The target was an archaeal MJ1316 RNA cyclic group end recognition domain-containing protein, with the sequence: MARSAREVLNALRWRNGFGLARAEIWVSDRTRPGAMRVVPGAEVTELGRRYFSTAHARIPYYKILRILYAAEVLFERKTPGR

The starting binder was a nanobody (VHH) of 113 residues: EVQLVESGGGVVQPGGSLRLSCVASRITVSEDDMAWYRQTPGNQRDWLATIEDDGDLSYADSVKGRFTVSRDNAKNTVYLQMNSLRPEDTALYYCRDEKYDYWGQGTLVTVSS

Co-folded model of the target and the binder:
């Protein structure tokens, strides 16, 4: 089974040899050019059940389009148009 | 076109209360995660509270215990009850549809003696 965005973020946070702070989290945002923005993994303060948090925002996992780590794509949403 | 219209802002003394309303059109507030944010001059918008489509509630630590988010599905309206207001709560308050990234234009709350 392909891992969910939440599962990927938790693996990066808790598994040996990884570090969430080095990830890039691509999040949909209709108000931005390209309809997305990048949240650095270093800004993540909490991984909740349905949301992850930064100092300023609480972002649903379903908004995550892509997660990059060490130039590899660890998660990519397969919805049409994204 | 989707519209979110906030109201209920005003001037209030420290320790006072206000209730903000966000009336939505062309979306159904019970089907989307709806949130409140606030913004002070020179800063980005900060998340305060969310009511999820299933009714689950969450709050930023800075407002937990003082603010309550709720909704009235028949009126397609989301509320923010603000109690025990402090001068640092002075801000422009925004309603947001988290699913589609719609924002209202904001309602101003000023807490001052």
């Amino acid at each position: 089974m392909a891992r969910s965005a939440r599962e990927v973020l938790n693996a990066l946070r808790w598994r040996n040899g990884f570090g969430l702070a080095r990830a890039e989290i691509w999040v949909s945002d209709r108000t931005r050019p390209g309809a997305m923005r990048v949240v650095p993994g270093a800004e993540v303060t909490e991984l909740g059940r349905r949301y992850f948090s930064t100092a300023h925002a609480r972002i649903p996992y379903y908004k995550i389009l892509r997660i990059l780590y060490a130039a590899e794509v660890l998660f990519e949403r397969k919805t049409p148009g994204r | 076109e989707v519209q979110l219209v906030e109201s209920g802002g005003g001037v209030v003394q420290p320790g006072g209360s206000l209730r903000l309303s966000c009336v939505a059109s062309r979306i159904t507030v019970s089907e989307d995660d709806m949130a409140w944010y606030r913004q002070t001059p020179g800063n980005q918008r900060d998340w305060l509270a969310t009511i999820e489509d299933d009714g689950d509630l969450s709050y930023a630590d800075s407002v937990k215990g003082r603010f309550t988010v709720s909704r009235d599905n028949a009126k397609n309206t989301v509320y923010l009850q603000m109690n025990s207001l402090r001068p640092e709560d002075t801000a422009l308050y925004y309603c947001r549809d988290e699913k589609y990234d719609y924002w209202g234009q904001g309602t101003l709350v000023t807490v001052s003696s």

The site was strongly basic. On the target it comprised loop residues Asp29, Arg30, Thr31, Arg49, Arg50, His56 and Ala57, strand residues Ser28, Tyr51, Arg58, Ile59 and Pro60, and helical Tyr62 and Lys63. The nanobody met it with all three CDRs and with framework residues 44, 46 and 47. Numbering is sequential along each chain and follows no antibody scheme. Every structure, and every gain, loss or tie in binding, was computed rather than measured. Each mutant was built from and compared with the best design so far, called the parent.

A mutant with asparagine in place of Asp32, serine in place of Asp56 and methionine in place of Lys99 was predicted to bind about as well as the parent, which was retained. Binder positions 32 and 56 made no steady contact before or after, and methionine, like lysine, only grazed the target's Tyr62 and Lys63.

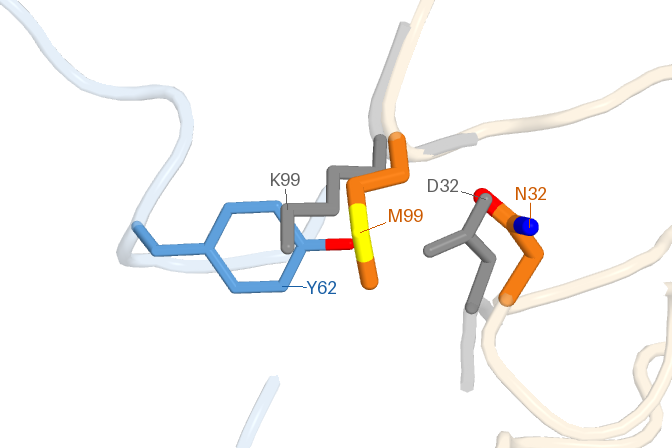
Met99 and Asn32 near target Tyr62, with old side chains gray, new ones orange and target residues blue. In every panel, a dashed line is a polar contact in that particular model; some don't hold up in repeat predictions, and the text doesn't count them.

The expected effect of asparagine in place of Lys99 was much weaker binding, with no reliable pose. The slight contacts of Lys99 did not explain this. Since methionine had been tolerated, this CDR3 position may need a long side chain more than a charge.

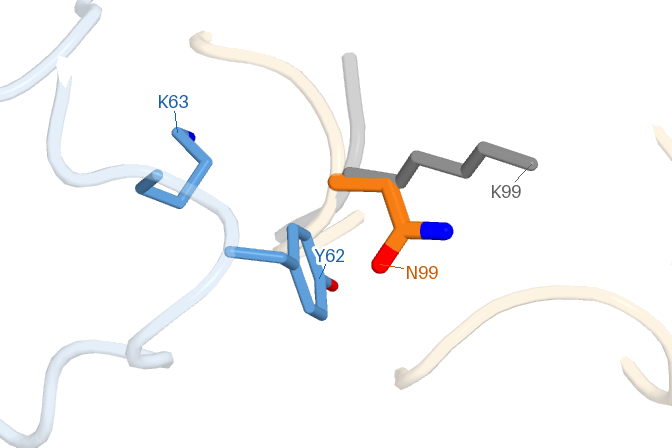
Asn99, overlaid on the parent's pose, with target Tyr62 and Lys63.

For glutamine in place of Glu98, the predicted result was an increase in binding, and this mutant became the parent. Gln98 kept the backbone hydrogen bond to the target's Lys63, added a hydrogen bond to the backbone of Arg58 and packed against Pro60. An amide can donate a hydrogen bond where a carboxylate cannot, which plausibly explained the gain. Elsewhere, binder Asp56 formed a salt bridge with target Arg49.

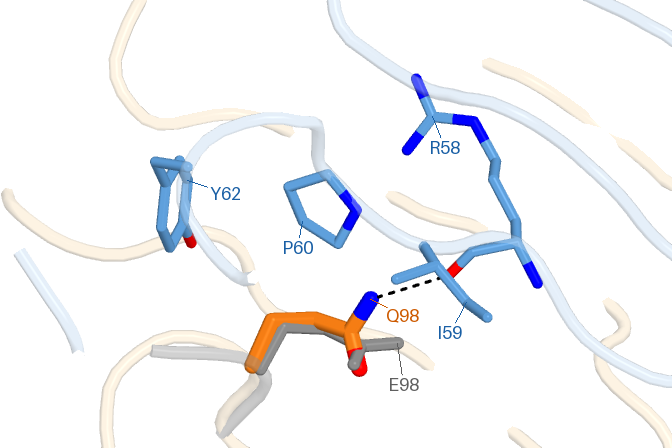
Gln98 with target Arg58, Ile59, Pro60 and Tyr62.

Once valine was put in place of Thr50, tyrosine in place of Asp56 and aspartate in place of Ser58, the modelled interaction was severely undermined and no pose could be trusted. In the parent's CDR2, Asp56 had paired with the target's Arg49, Ser58 had hydrogen-bonded to Arg58, and Thr50 had brushed that same arginine. Losing the salt bridge may have mattered, but the changes could not be separated.

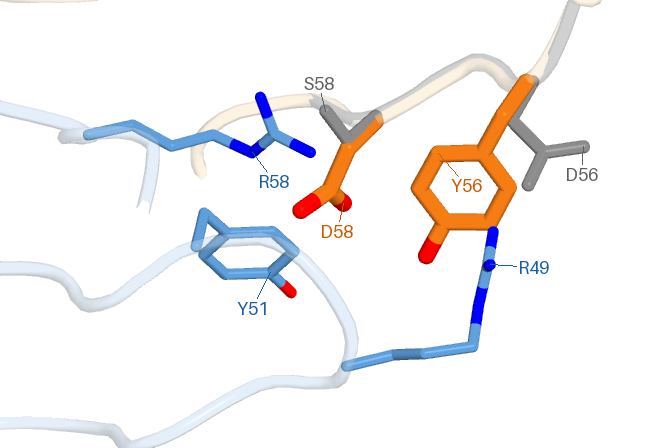
Tyr56 and Asp58, overlaid on the parent's pose, with target Arg49, Tyr51 and Arg58.

Against the parent, valine in place of Tyr102 was predicted to give a far poorer binder. The tyrosine had lain against the target's Arg30, whereas valine made no lasting contact, and the hydrogen bond from binder Asp33 to target Tyr62 also disappeared. An aromatic ring offers arginine a broad face that a small branched residue presumably could not replace.

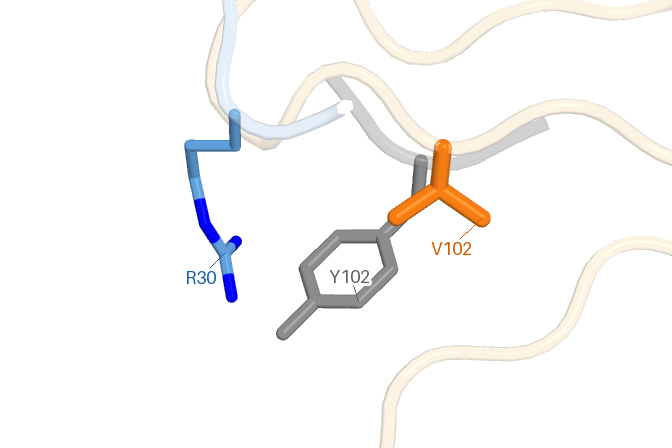
Val102 with target Arg30.

The mutant with isoleucine in place of Thr50, lysine in place of Ser58 and methionine in place of Tyr102 was predicted to bind much worse, and it could not be placed reliably. It removed the ring beside the target's Arg30 and put a positive charge where serine had hydrogen-bonded to Arg58. Either could have been costly.

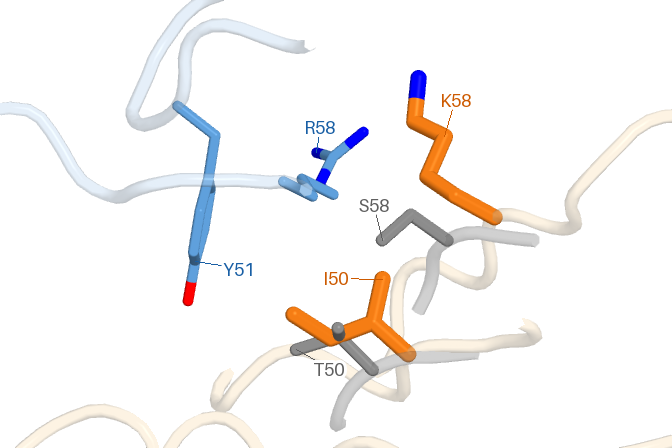
Lys58 and Ile50 with target Tyr51 and Arg58.

With glutamate in place of Asp33 and leucine in place of Tyr102, the computed effect was far weaker binding, without a dependable pose. Asp33 of CDR1 had hydrogen-bonded to the target's Tyr62, and glutamate lengthened its reach. Leucine was another nonaromatic replacement beside Arg30, consistent with a need for the ring, although it was not tested alone.

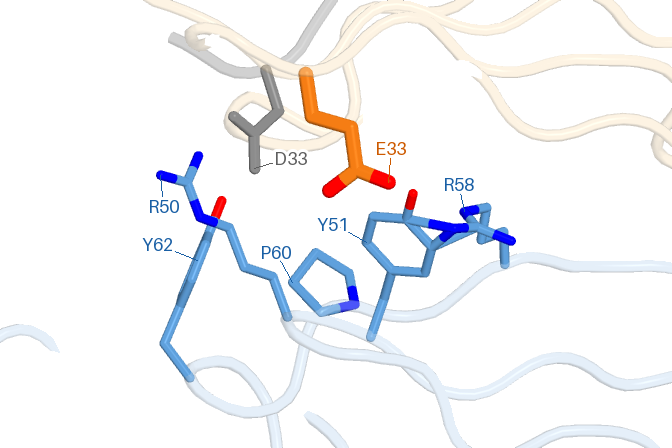
Glu33 with target Arg50, Tyr51, Arg58, Pro60 and Tyr62.

For aspartate in place of Glu52, phenylalanine in place of Gln98 and glutamine in place of Lys99, the prediction was a large decrease in binding, with no credible pose. Glu52 had formed a salt bridge with the target's Arg50, and aspartate kept that charge. Phenylalanine could not supply the side-chain hydrogen bond to the Arg58 backbone, making it a plausible cause, though position 99 had also proved sensitive.

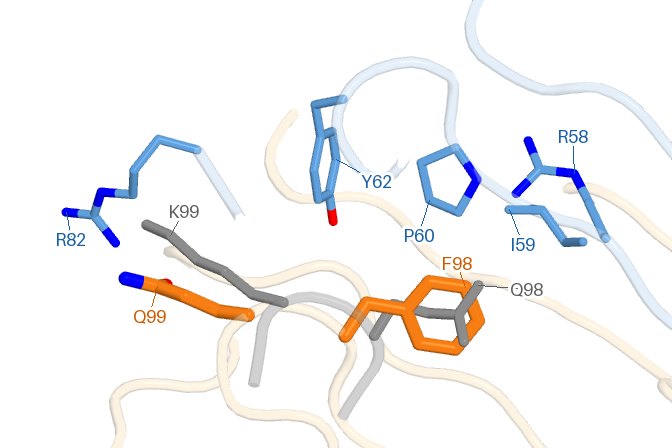
Phe98 and Gln99, overlaid on the parent's pose, with target Arg58, Ile59, Pro60, Tyr62 and Arg82.

Once tryptophan stood in place of Gln98 and glutamate in place of Asp101, the computed interaction was greatly weakened and the pose became uncertain. Asp101 had packed against the target's Asp29 and Arg30, hydrogen-bonded to the Arg30 backbone and paired with Lys63. Both changes enlarged closely engaged CDR3 side chains and may have crowded the interface.

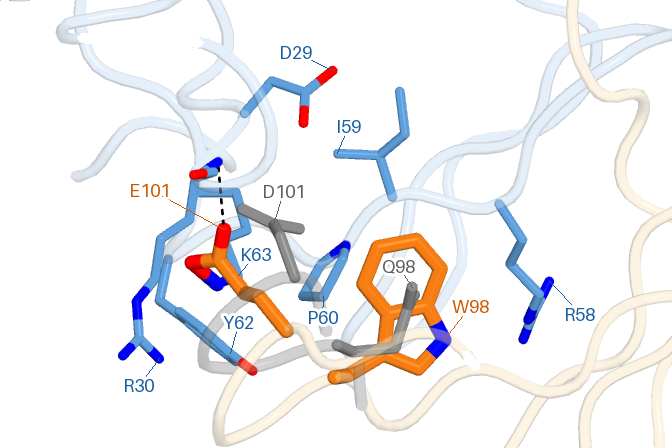
Trp98 and Glu101 with target Asp29, Arg30, Arg58, Ile59, Pro60, Tyr62 and Lys63.

Aspartate in place of Glu52, together with tyrosine in place of Arg96, was predicted to make a better binder, and both changes were carried forward. The shorter acid kept the salt bridge with the target's Arg50. Arg96 had held a positive charge near Lys63, whereas tyrosine only skimmed that residue. Relief of repulsion was a reasonable explanation, although neither change was isolated.

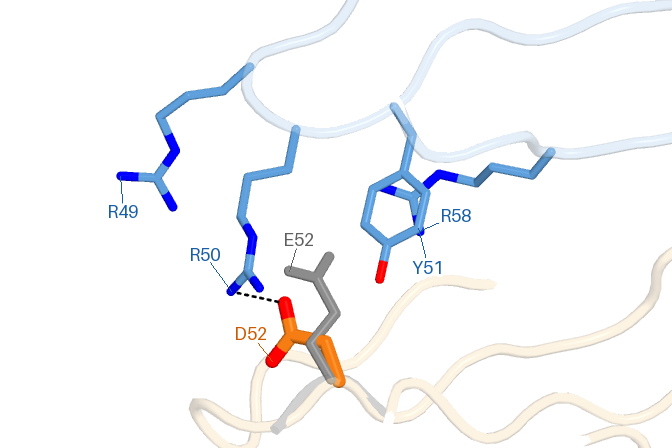
Asp52 with target Arg49, Arg50, Tyr51 and Arg58.

The mutant with isoleucine in place of Asp33, tyrosine in place of Ser58 and tryptophan in place of Asp101 was expected to bind far worse, and it gave no trustworthy pose. Ser58 had been peripheral in this parent, but Asp33 had paired with the target's Arg50 and hydrogen-bonded to Tyr51 and Tyr62, while Asp101 had paired with Lys63. Exchanging two well-connected acids for hydrophobic residues would be expected to suit a basic surface poorly.

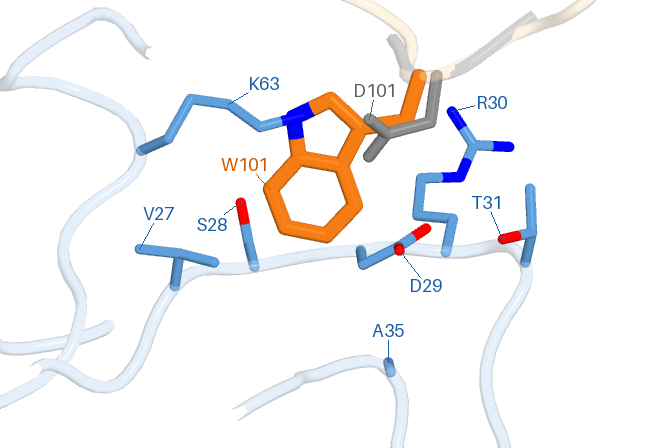
Trp101, overlaid on the parent's pose, with target Asp29, Arg30, Lys63 and their neighbours.

With arginine in place of Glu31, glycine in place of Asp53 and glutamate in place of Asp56, the predicted effect was stronger binding, and this mutant became the parent. Position 31 stayed clear of the target, Glu56 kept the salt bridge with the target's Arg49, and Gly53 gave up one with Arg50. The contacts did not account for the gain. With binder Asp52 and Asp54 nearby, a third acid at Arg50 may have been redundant.

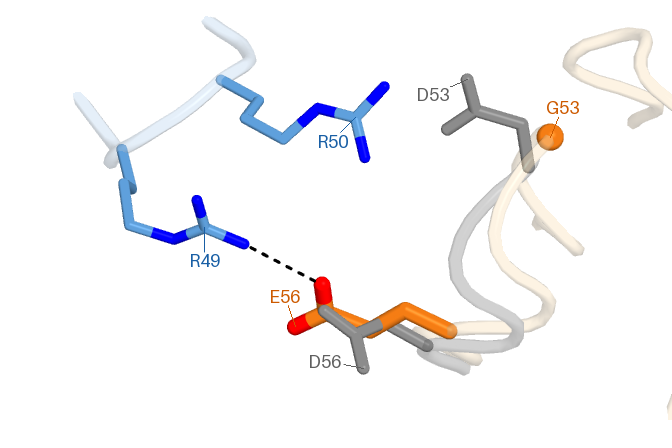
Glu56 and Gly53 with target Arg49 and Arg50.

For leucine in place of Asp33, the computed result was a steep fall in binding and no reliable pose. Asp33 had both packed against and hydrogen-bonded to the target's Tyr62. Leucine has a similar shape but no polar atoms in its side chain, so this single change suggested that the position needed the carboxylate's chemistry.

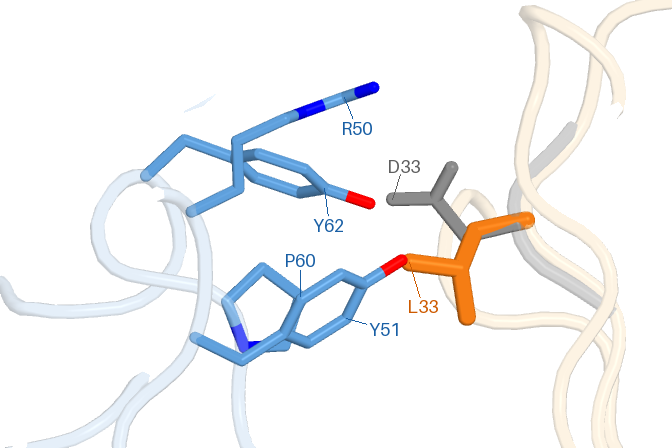
Leu33, overlaid on the parent's pose, with target Arg50, Tyr51, Pro60 and Tyr62.

Once asparagine alone was put in place of Asp32, the modelled interaction was essentially preserved, and the parent was kept. Neither residue engaged the target steadily, so this charge appeared dispensable.

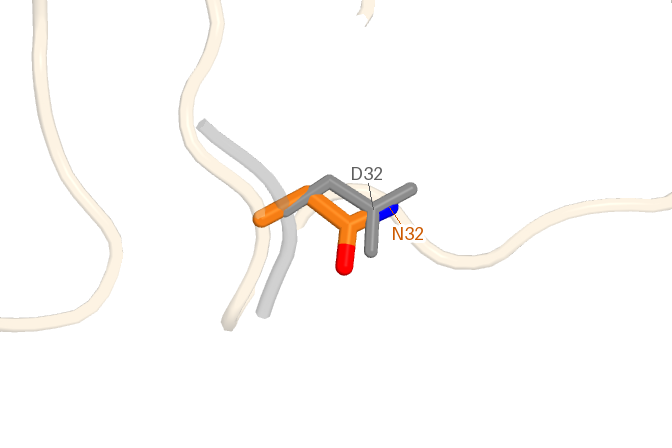
Asn32, with no target residue close enough to be drawn.

Against the parent, threonine in place of Asp33 with serine in place of Glu56 was predicted to give a much poorer binder, whose pose was unresolved. The changes removed the acids facing the target's Tyr62 and Arg49. Serine at 56 had been tolerated before the Arg49 salt bridge appeared, which cast some suspicion on position 33 without settling the matter.

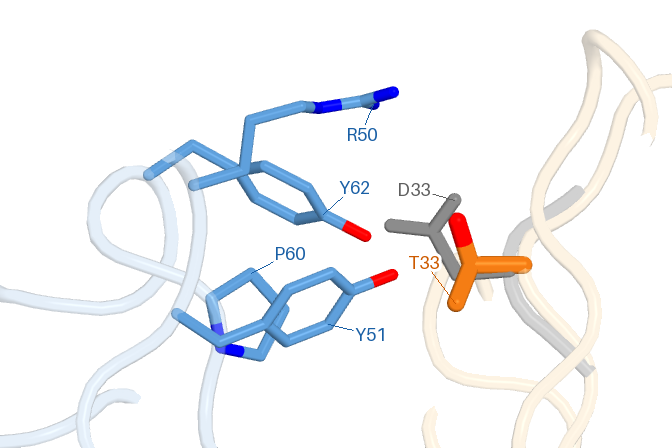
Thr33, overlaid on the parent's pose, with target Arg50, Tyr51, Pro60 and Tyr62.

The mutant with phenylalanine in place of Tyr100 and serine in place of Asp101 was predicted to bind worse. Ser101 still packed against the target's Asp29 and Arg30 and avoided the like-charge contact with Asp29. However, it lost the hydrogen bond to the Arg30 backbone and reduced the Lys63 salt bridge to a hydrogen bond. A new backbone hydrogen bond from Phe100 to Arg30, and renewed packing of binder Tyr102 there, apparently did not compensate.

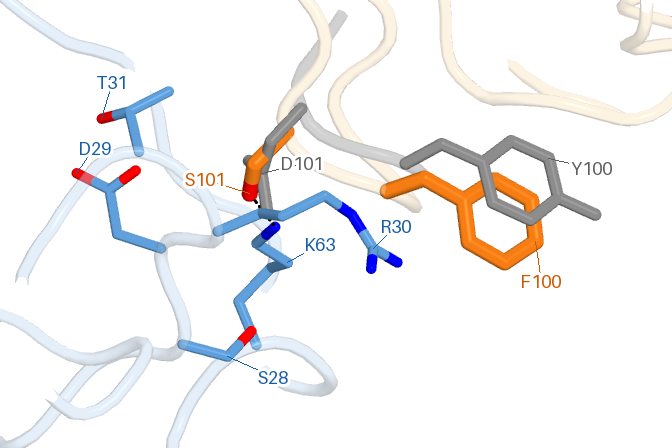
Ser101 and Phe100 with target Ser28, Asp29, Arg30, Thr31 and Lys63.

With tryptophan in place of Asp52 and proline in place of Asp101, the modelled effect was far weaker binding, with no convincing pose. These changes removed the acids paired with the target's Arg50 and Lys63, and proline may also have distorted the CDR3 backbone.

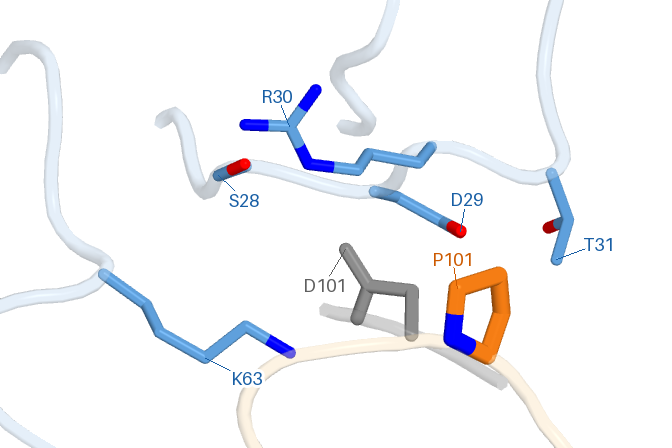
Pro101 with target Ser28, Asp29, Arg30, Thr31 and Lys63.

For valine in place of Tyr100, the prediction was a large decrease in binding. Both residues made only glancing contact with the target's Arg30, so the contacts offered no explanation. The ring may have supported the shape of CDR3, which would fit the milder loss in the mutant carrying phenylalanine.

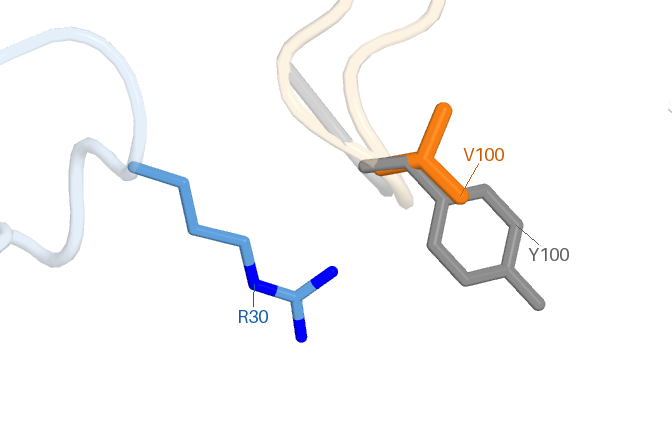
Val100 with target Arg30.

Once glutamate was put in place of Asp33 and tryptophan in place of Asp52, the predicted interaction was weakened. Glu33 kept the hydrogen bond and packing with the target's Tyr62. Trp52 spread over Arg50, Tyr51 and Pro60 but had no charge to pair with Arg50, which binder Glu56 now engaged. The added packing seemingly did not repay the lost salt bridge, although the longer Glu33 may have shared the cost.

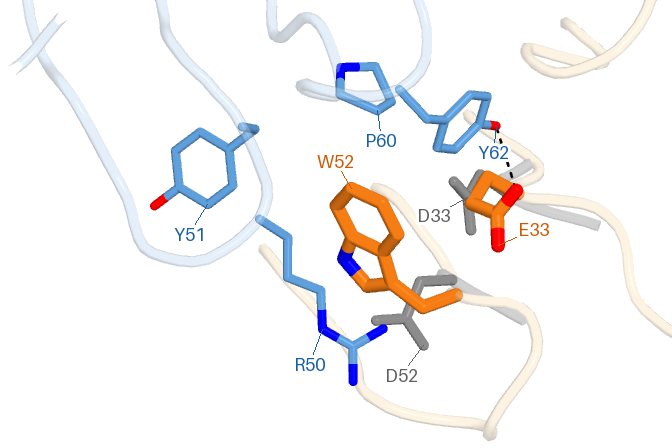
Glu33 and Trp52 with target Arg50, Tyr51, Pro60 and Tyr62.

The best design carried Arg31, Asp52, Gly53, Glu56, Tyr96 and Gln98. It was predicted to bind far better than the starting nanobody, with a confidently modelled interface, and its sequence was: EVQLVESGGGVVQPGGSLRLSCVASRITVSRDDMAWYRQTPGNQRDWLATIDGDGELSYADSVKGRFTVSRDNAKNTVYLQMNSLRPEDTALYYCYDQKYDYWGQGTLVTVSS

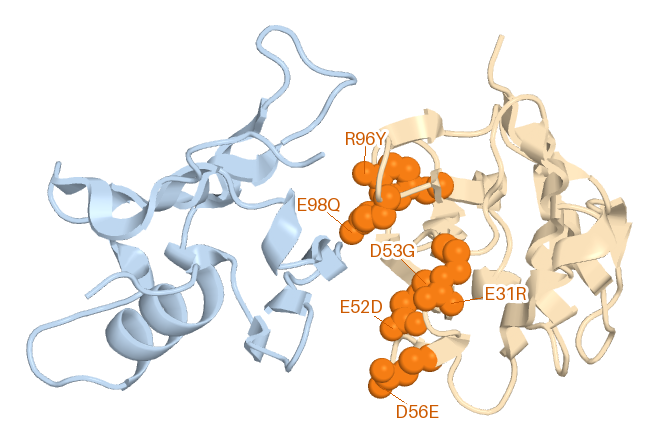
The final complex, with the target pale blue, the binder pale orange and side chains that differ from the start as orange spheres.

Overall, the predictions favored well-placed acids on the binder: Asp52 and Asp54 against the target's Arg50, Glu56 against Arg49, Asp101 against Lys63 and the Arg30 backbone, and Asp33 against Tyr62. Negative charge was not favored everywhere, since position 98 preferred a neutral amide that could hydrogen-bond to the Arg58 backbone and rest on Pro60. Framework Tyr37, Gln44, Asp46 and Trp47, never varied, held the target's stretch from His56 to Arg58, and binder Thr50 packed against Tyr51. The predictions also favored keeping the tyrosines at binder positions 100 and 102 and a long side chain at 99, despite their modest contacts. They argued against hydrophobic replacements for the paired acids or Asp33 and, less directly, against large rings at 98 and positive charge near the target's Lys63.